Shaping a minibinder against a TonB C-terminal domain

A lone tryptophan sits on a helix of the target, a TonB C-terminal domain-containing protein from Verrucomicrobiota, in a site that also takes in the edge of a beta sheet.

Target sequence: MGRYKKMISDAIGSRWYYYVRQDMSLLNVGTLRVSFVVRQDGKIEQLKVLENTSNESFASCSVRAISDAEIPRIPPELVPLLEGGRIEIEYSFTILGN

Starting binder, 63 residues: QRKNGYYRVIVPAETFKDKGDGNIYYLEIRFSFYVPKNLSEEERKKYKKILKENFGEFEEEEQ

Structure prediction before any mutation:
């Protein structure tokens, strides 16, 4: 079991799902792929949309979810092992229709 | 090789399906970060334990 992996997954995934359900009528099916960096204190940097096969509302909704997520700080025991004390993330969000 | 002094570690993407109001959802995550190459065997065992506890199974990629 990956403890920090699960924490980030839950923080972003639950907020994304909540936002998606609120705006569902505005969203097209498709895939959004984004990248960002998590700093030691849990703050996000360098958020970029890499690919989007859906609409702009999907991207806005998903980027907002990432930006608003309360990502836990990187565990102190992990930080000295990471070059620059940072973690790079690529996150893909896909909605398929009926 | 010790050209840059670090290895890139890749944690496999997590995939799941979630059925809501008639839609299917997939969320995939891929973590990556760099760890030092030049560790003693004892230090290497320690870092792998810490990485596994925090990320589970992972792959090391030569840089």

The binder's third strand pairs with the target's edge strand through backbone hydrogen bonds, while the binder's helix rests against target Tyr4, Leu78 and Leu81. All structures and changes in binding here are computed, not measured. Each mutant is made from, and compared with, the current lead, meaning the best design so far. Mutations are always in the binder.

What happens with threonine in place of Tyr26, on the third strand?

Prediction: The modelled interaction is about as strong, and the starting design stays the lead. Threonine keeps the backbone hydrogen bond with target Thr94 but gives up the ring's packing against Thr94 and Leu96, which therefore seems dispensable.

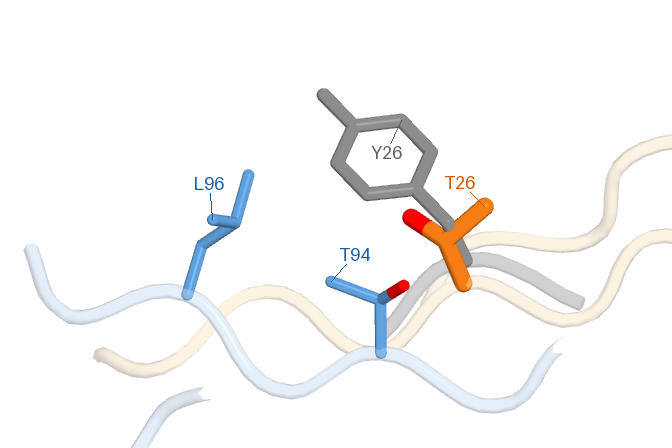
Threonine (new, orange) in place of binder Tyr26 (old, gray), with target Thr94 and Leu96 in blue. Only one of the repeated predictions is pictured each time, with dashes for its possible hydrogen bonds; the text follows the consensus of the predictions, so the two can differ.

What about isoleucine in place of Gly20, on the second strand?

Prediction: The mutant comes out level and is not kept. Glycine has no steady partner, whereas isoleucine reaches target Tyr17, Arg21 and Met24. Extra contact need not mean better predicted binding.

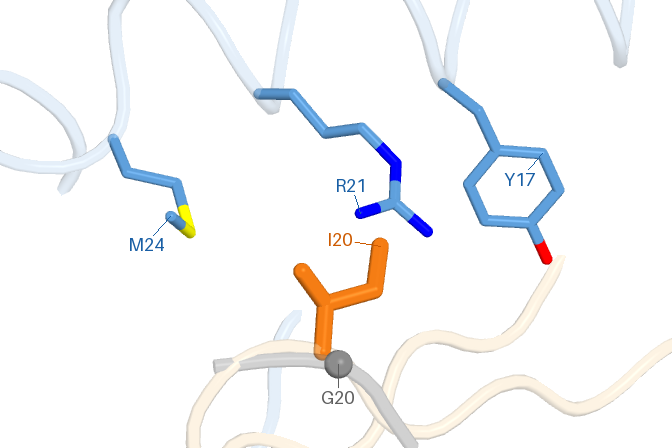
Isoleucine in place of binder Gly20, with target Tyr17, Arg21 and Met24.

How does the binder fare with asparagine in place of Gly22, in a loop, and glutamate in place of Phe55, in the helix?

Prediction: It falls far behind, and no reliable bound arrangement emerges. In the current lead, Gly22 hydrogen-bonds through its backbone to target Asn98, and Phe55 nestles among target Tyr4, Leu78 and Ile87. A charge in that oily patch is a likely cause, though neither mutation is tested alone.

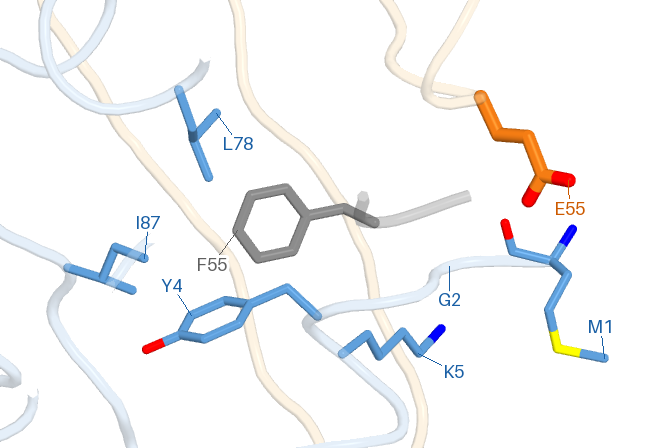
Glutamate in place of binder Phe55, laid onto the earlier design's pose, with target Tyr4, Leu78 and Ile87.

What follows from valine in place of Ile29 and proline in place of Ser32, both on the third strand?

Prediction: This is a poorer predicted binder. Valine keeps target Tyr91 but loses Ser9. Ser32 hydrogen-bonds with target Glu88, which proline only grazes, and the nearby backbone bond from binder Tyr34 to target Glu83 also goes. Proline has no amide hydrogen and plausibly disrupts strand pairing, but valine may share the blame.

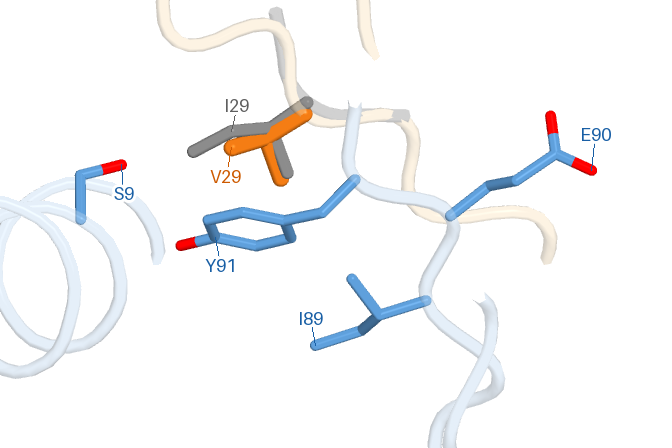
Valine in place of binder Ile29, with target Ser9, Ile89 and Tyr91.

What does serine do in place of Leu27, on the same strand?

Prediction: Computed binding hardly changes, and leucine stays. Serine still touches target Tyr91 and Phe93 but no longer reaches Trp16, a loss this design seems able to absorb.

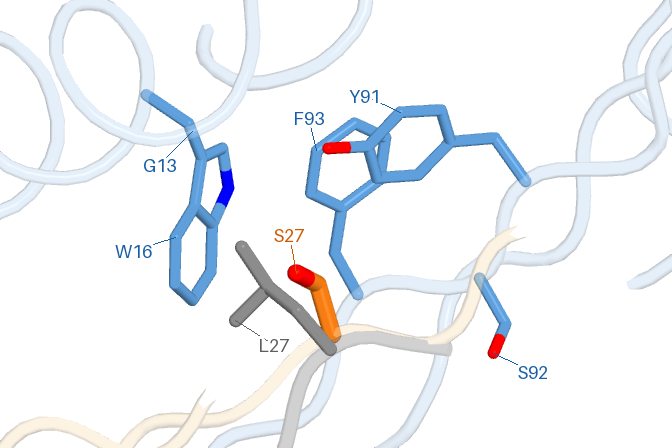
Serine in place of binder Leu27, with target Trp16, Tyr91 and Phe93.

And serine in place of Gly56, in the loop after the helix?

Prediction: The mutant roughly ties with the current lead and is set aside. Glycine only brushes target Gly2, while serine rests against target Met1. Binder Phe55 meanwhile loses target Ile87, so gains and losses may cancel.

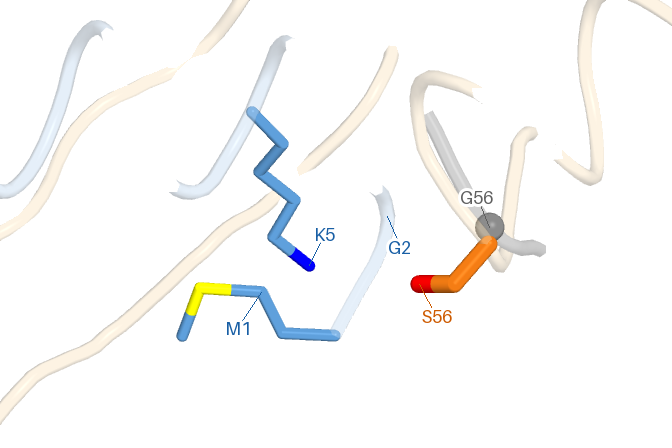
Serine in place of binder Gly56, with target Met1, Gly2 and Lys5.

How does phenylalanine fare in place of Leu27?

Prediction: It is neither a better nor a poorer predicted binder, so the lead stands. The ring keeps leucine's aromatic partners and adds target Gly13 and Tyr17. In this background, the position appears to accept both small and large side chains.

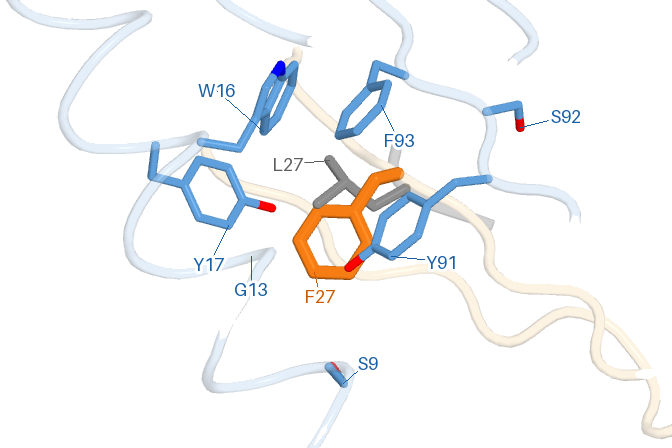
Phenylalanine in place of binder Leu27, with target Gly13, Trp16, Tyr17, Tyr91 and Phe93.

What happens with leucine in place of Asn54, in the helix?

Prediction: The modelled interaction gets stronger, and this mutant becomes the current lead. Leucine preserves the backbone hydrogen bonds with target Arg3, Tyr4 and Lys5, keeps the packing against Tyr4 and Leu78, and adds Pro75. These largely nonpolar packing partners probably suit a hydrocarbon better than an amide, which must shed water to lie among them. Elsewhere, binder Phe16 picks up target Met1 and Ser9.

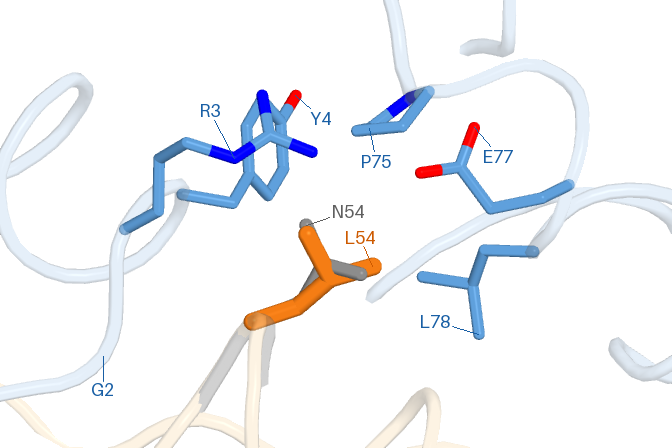
Leucine in place of binder Asn54, with target Tyr4, Pro75 and Leu78.

What about isoleucine in place of Gly20 together with lysine in place of Glu28, on the third strand?

Prediction: The pair comes out behind. Isoleucine again meets target Tyr17, Arg21 and Met24, and lysine keeps the backbone bond with target Ser92. However, binder Asp21 loses its salt bridge to Arg21, and binder Tyr25 loses Tyr17. Isoleucine may displace those neighbours, but it was harmless in the starting design, and the cost cannot be assigned to either mutation.

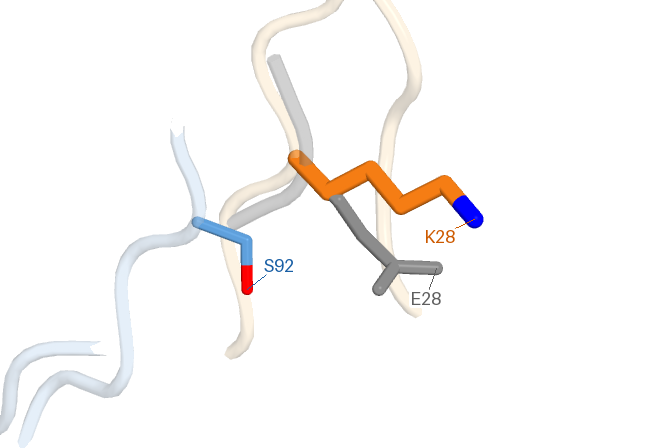
Lysine in place of binder Glu28, with target Ser92.

What comes of leucine in place of Tyr25 and aspartate in place of Tyr34, toward opposite ends of the third strand?

Prediction: Modelled binding holds about steady, and neither is kept. Leucine retains target Trp16, Tyr17, Met24 and Ile95 and adds Val20. Aspartate keeps the backbone bond with target Glu83 and now also lies against it. A level result could mean two neutral mutations or two opposing ones.

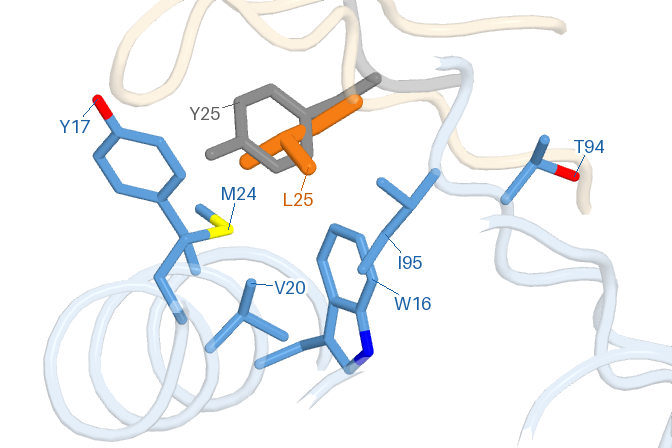
Leucine in place of binder Tyr25, with target Trp16, Tyr17, Val20, Met24 and Ile95.

What does glycine do in place of Asn23, at the start of the third strand?

Prediction: The modelled interaction gets weaker. Asparagine lightly brushes target Met24 and the stretch from Ile95 to Asn98, while glycine grazes only Asn98. The salt bridge from binder Asp21 to target Arg21 also disappears. Glycine's flexibility may loosen this end of the strand.

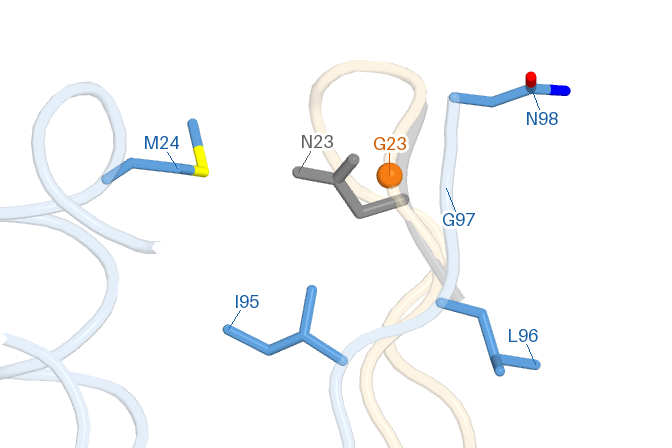
Glycine in place of binder Asn23, with target Met24, Ile95 and Asn98.

How about leucine in place of Asn23 with isoleucine in place of Phe31, further along that strand?

Prediction: This mutant comes out ahead and becomes the current lead, with Leu54 retained. Leu23 settles against target Met24 and Ile95, and binder Gly22 now pairs backbone to backbone with target Asn98. Ile31 keeps target Lys5 but loses the ring's contacts with Ile8, Ile87 and Ile89, while binder Ile29 picks up Ile8. Better hydrophobic packing at position 23 is a plausible explanation, but the credit belongs to the pair.

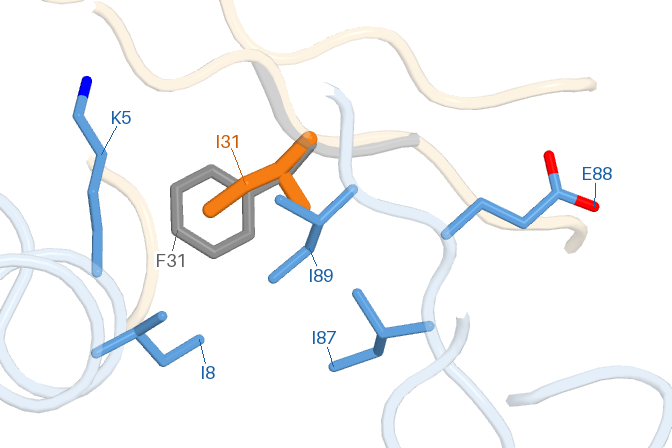
Isoleucine in place of binder Phe31, with target Lys5, Ile8, Ile87 and Ile89.

What does lysine in place of Glu28 do alone?

Prediction: The outcome is about even, and glutamate stays. The backbone bond with target Ser92 survives, though binder Arg30 stops packing against target Glu90. The sign of the charge seems unimportant here, hinting that the earlier setback involved Ile20 or the different background.

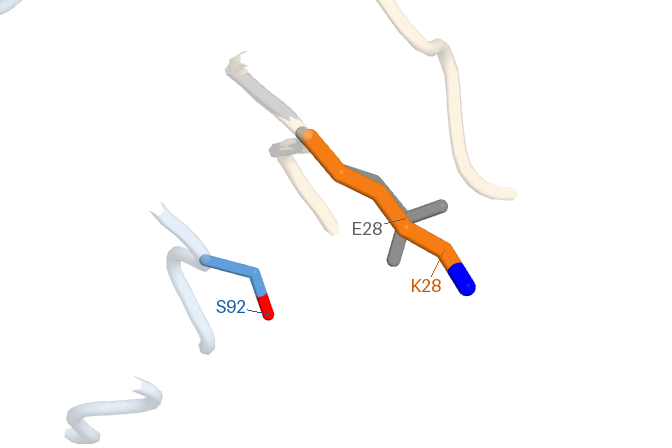
Lysine in place of binder Glu28, with target Ser92.

How does serine in place of Leu27 fare in the current lead?

Prediction: This time it gives a poorer predicted binder. Leucine here touches target Trp16, Tyr17, Tyr91 and Phe93, and serine holds only Tyr91. The same mutation gave up less of this aromatic cluster in the starting design, which may be why it was tolerated there.

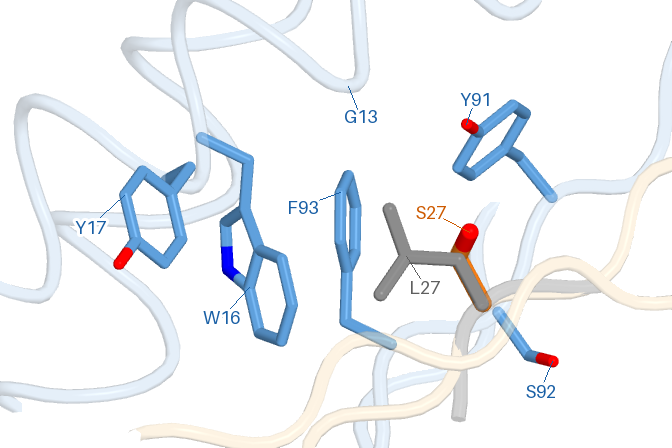
Serine in place of binder Leu27, with target Trp16, Tyr17, Tyr91 and Phe93.

And leucine in place of Tyr25, by itself?

Prediction: The modelled interaction gets much weaker. Leucine keeps target Trp16, Tyr17 and Ile95 but trades Met24 for Val20, and binder Ile24 loses target Asn98. These modest shifts do not fully explain so large a drop. The earlier, level mutant with Leu25 kept Met24, carried Asp34 and lacked Leu23 and Ile31, so context probably matters.

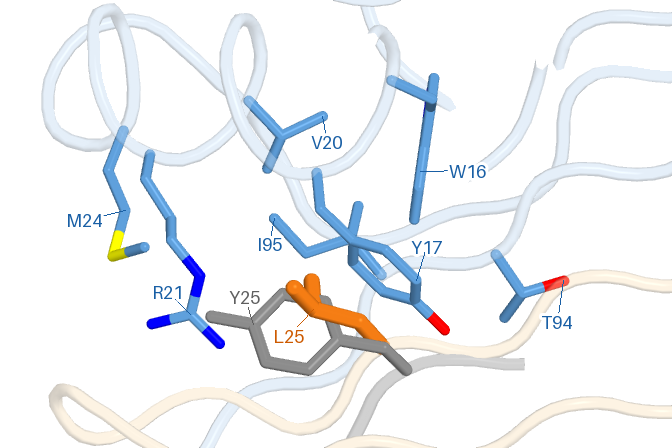
Leucine in place of binder Tyr25, with target Trp16, Tyr17, Val20, Met24 and Ile95.

What happens with proline in place of Lys17, on the second strand?

Prediction: The mutant comes out behind. Neither residue has a lasting contact with the target, so the interface offers little explanation. Proline may distort the binder's own sheet.

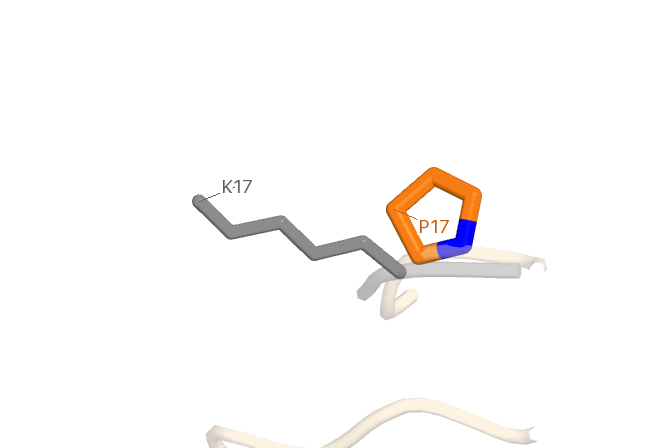
Proline in place of binder Lys17, with no target residue near enough to draw.

What about tyrosine in place of Glu28?

Prediction: It is a poorer predicted binder. Tyrosine keeps the backbone bond with target Ser92 and adds packing against Glu90 and Ser92. Further off, binder Asp18 loses target Tyr17, and binder Gly22 swaps its backbone pairing with target Asn98 for a different hydrogen bond. Those shifts may outweigh the new packing.

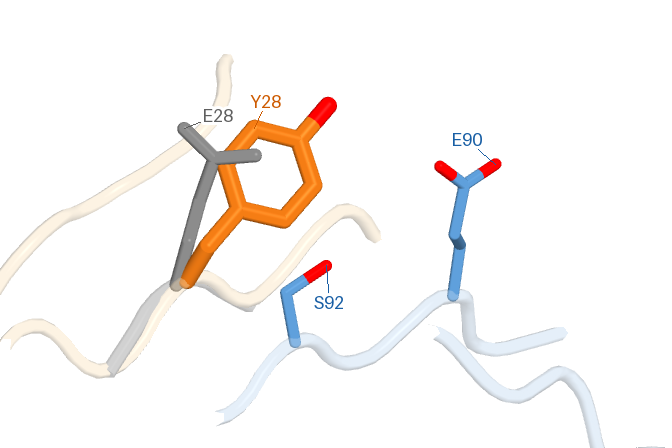
Tyrosine in place of binder Glu28, with target Glu90 and Ser92.

The best design overall carries leucine in place of Asn23, isoleucine in place of Phe31 and leucine in place of Asn54. It is a far better predicted binder than the start, and its interface is modelled with confidence.

Final sequence: QRKNGYYRVIVPAETFKDKGDGLIYYLEIRISFYVPKNLSEEERKKYKKILKELFGEFEEEEQ

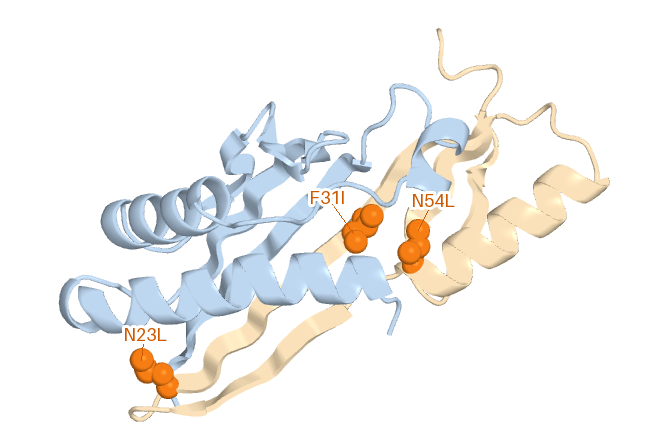
The whole final complex, with the target pale blue, the binder pale orange and the side chains that differ from the start as orange spheres.

What does this target want from a binder? The predictions favor an unbroken strand whose backbone, at the even positions from 24 to 32, pairs with the target from Leu96 to Glu88, flanked by backbone bonds from binder positions 22 and 34. Some of these side chains can vary, as with threonine at 26 or lysine at 28, though tyrosine at 28 is disfavored.

On the strand's other face, the predictions favor hydrophobic side chains: tyrosine at 25 and leucine at 27 against target Trp16 and its neighbours, and leucine at 23 against target Met24 and Ile95, tested together with isoleucine at 31. In the helix, they favor leucine at 54 and phenylalanine at 55, covering the patch around target Tyr4 and Leu78.

They argue against proline in the strands, glycine at 23 and probably a charge at 55. They also warn against shrinking the side chains at 25 and 27, where a mutation tolerated in one design can weaken predicted binding in another.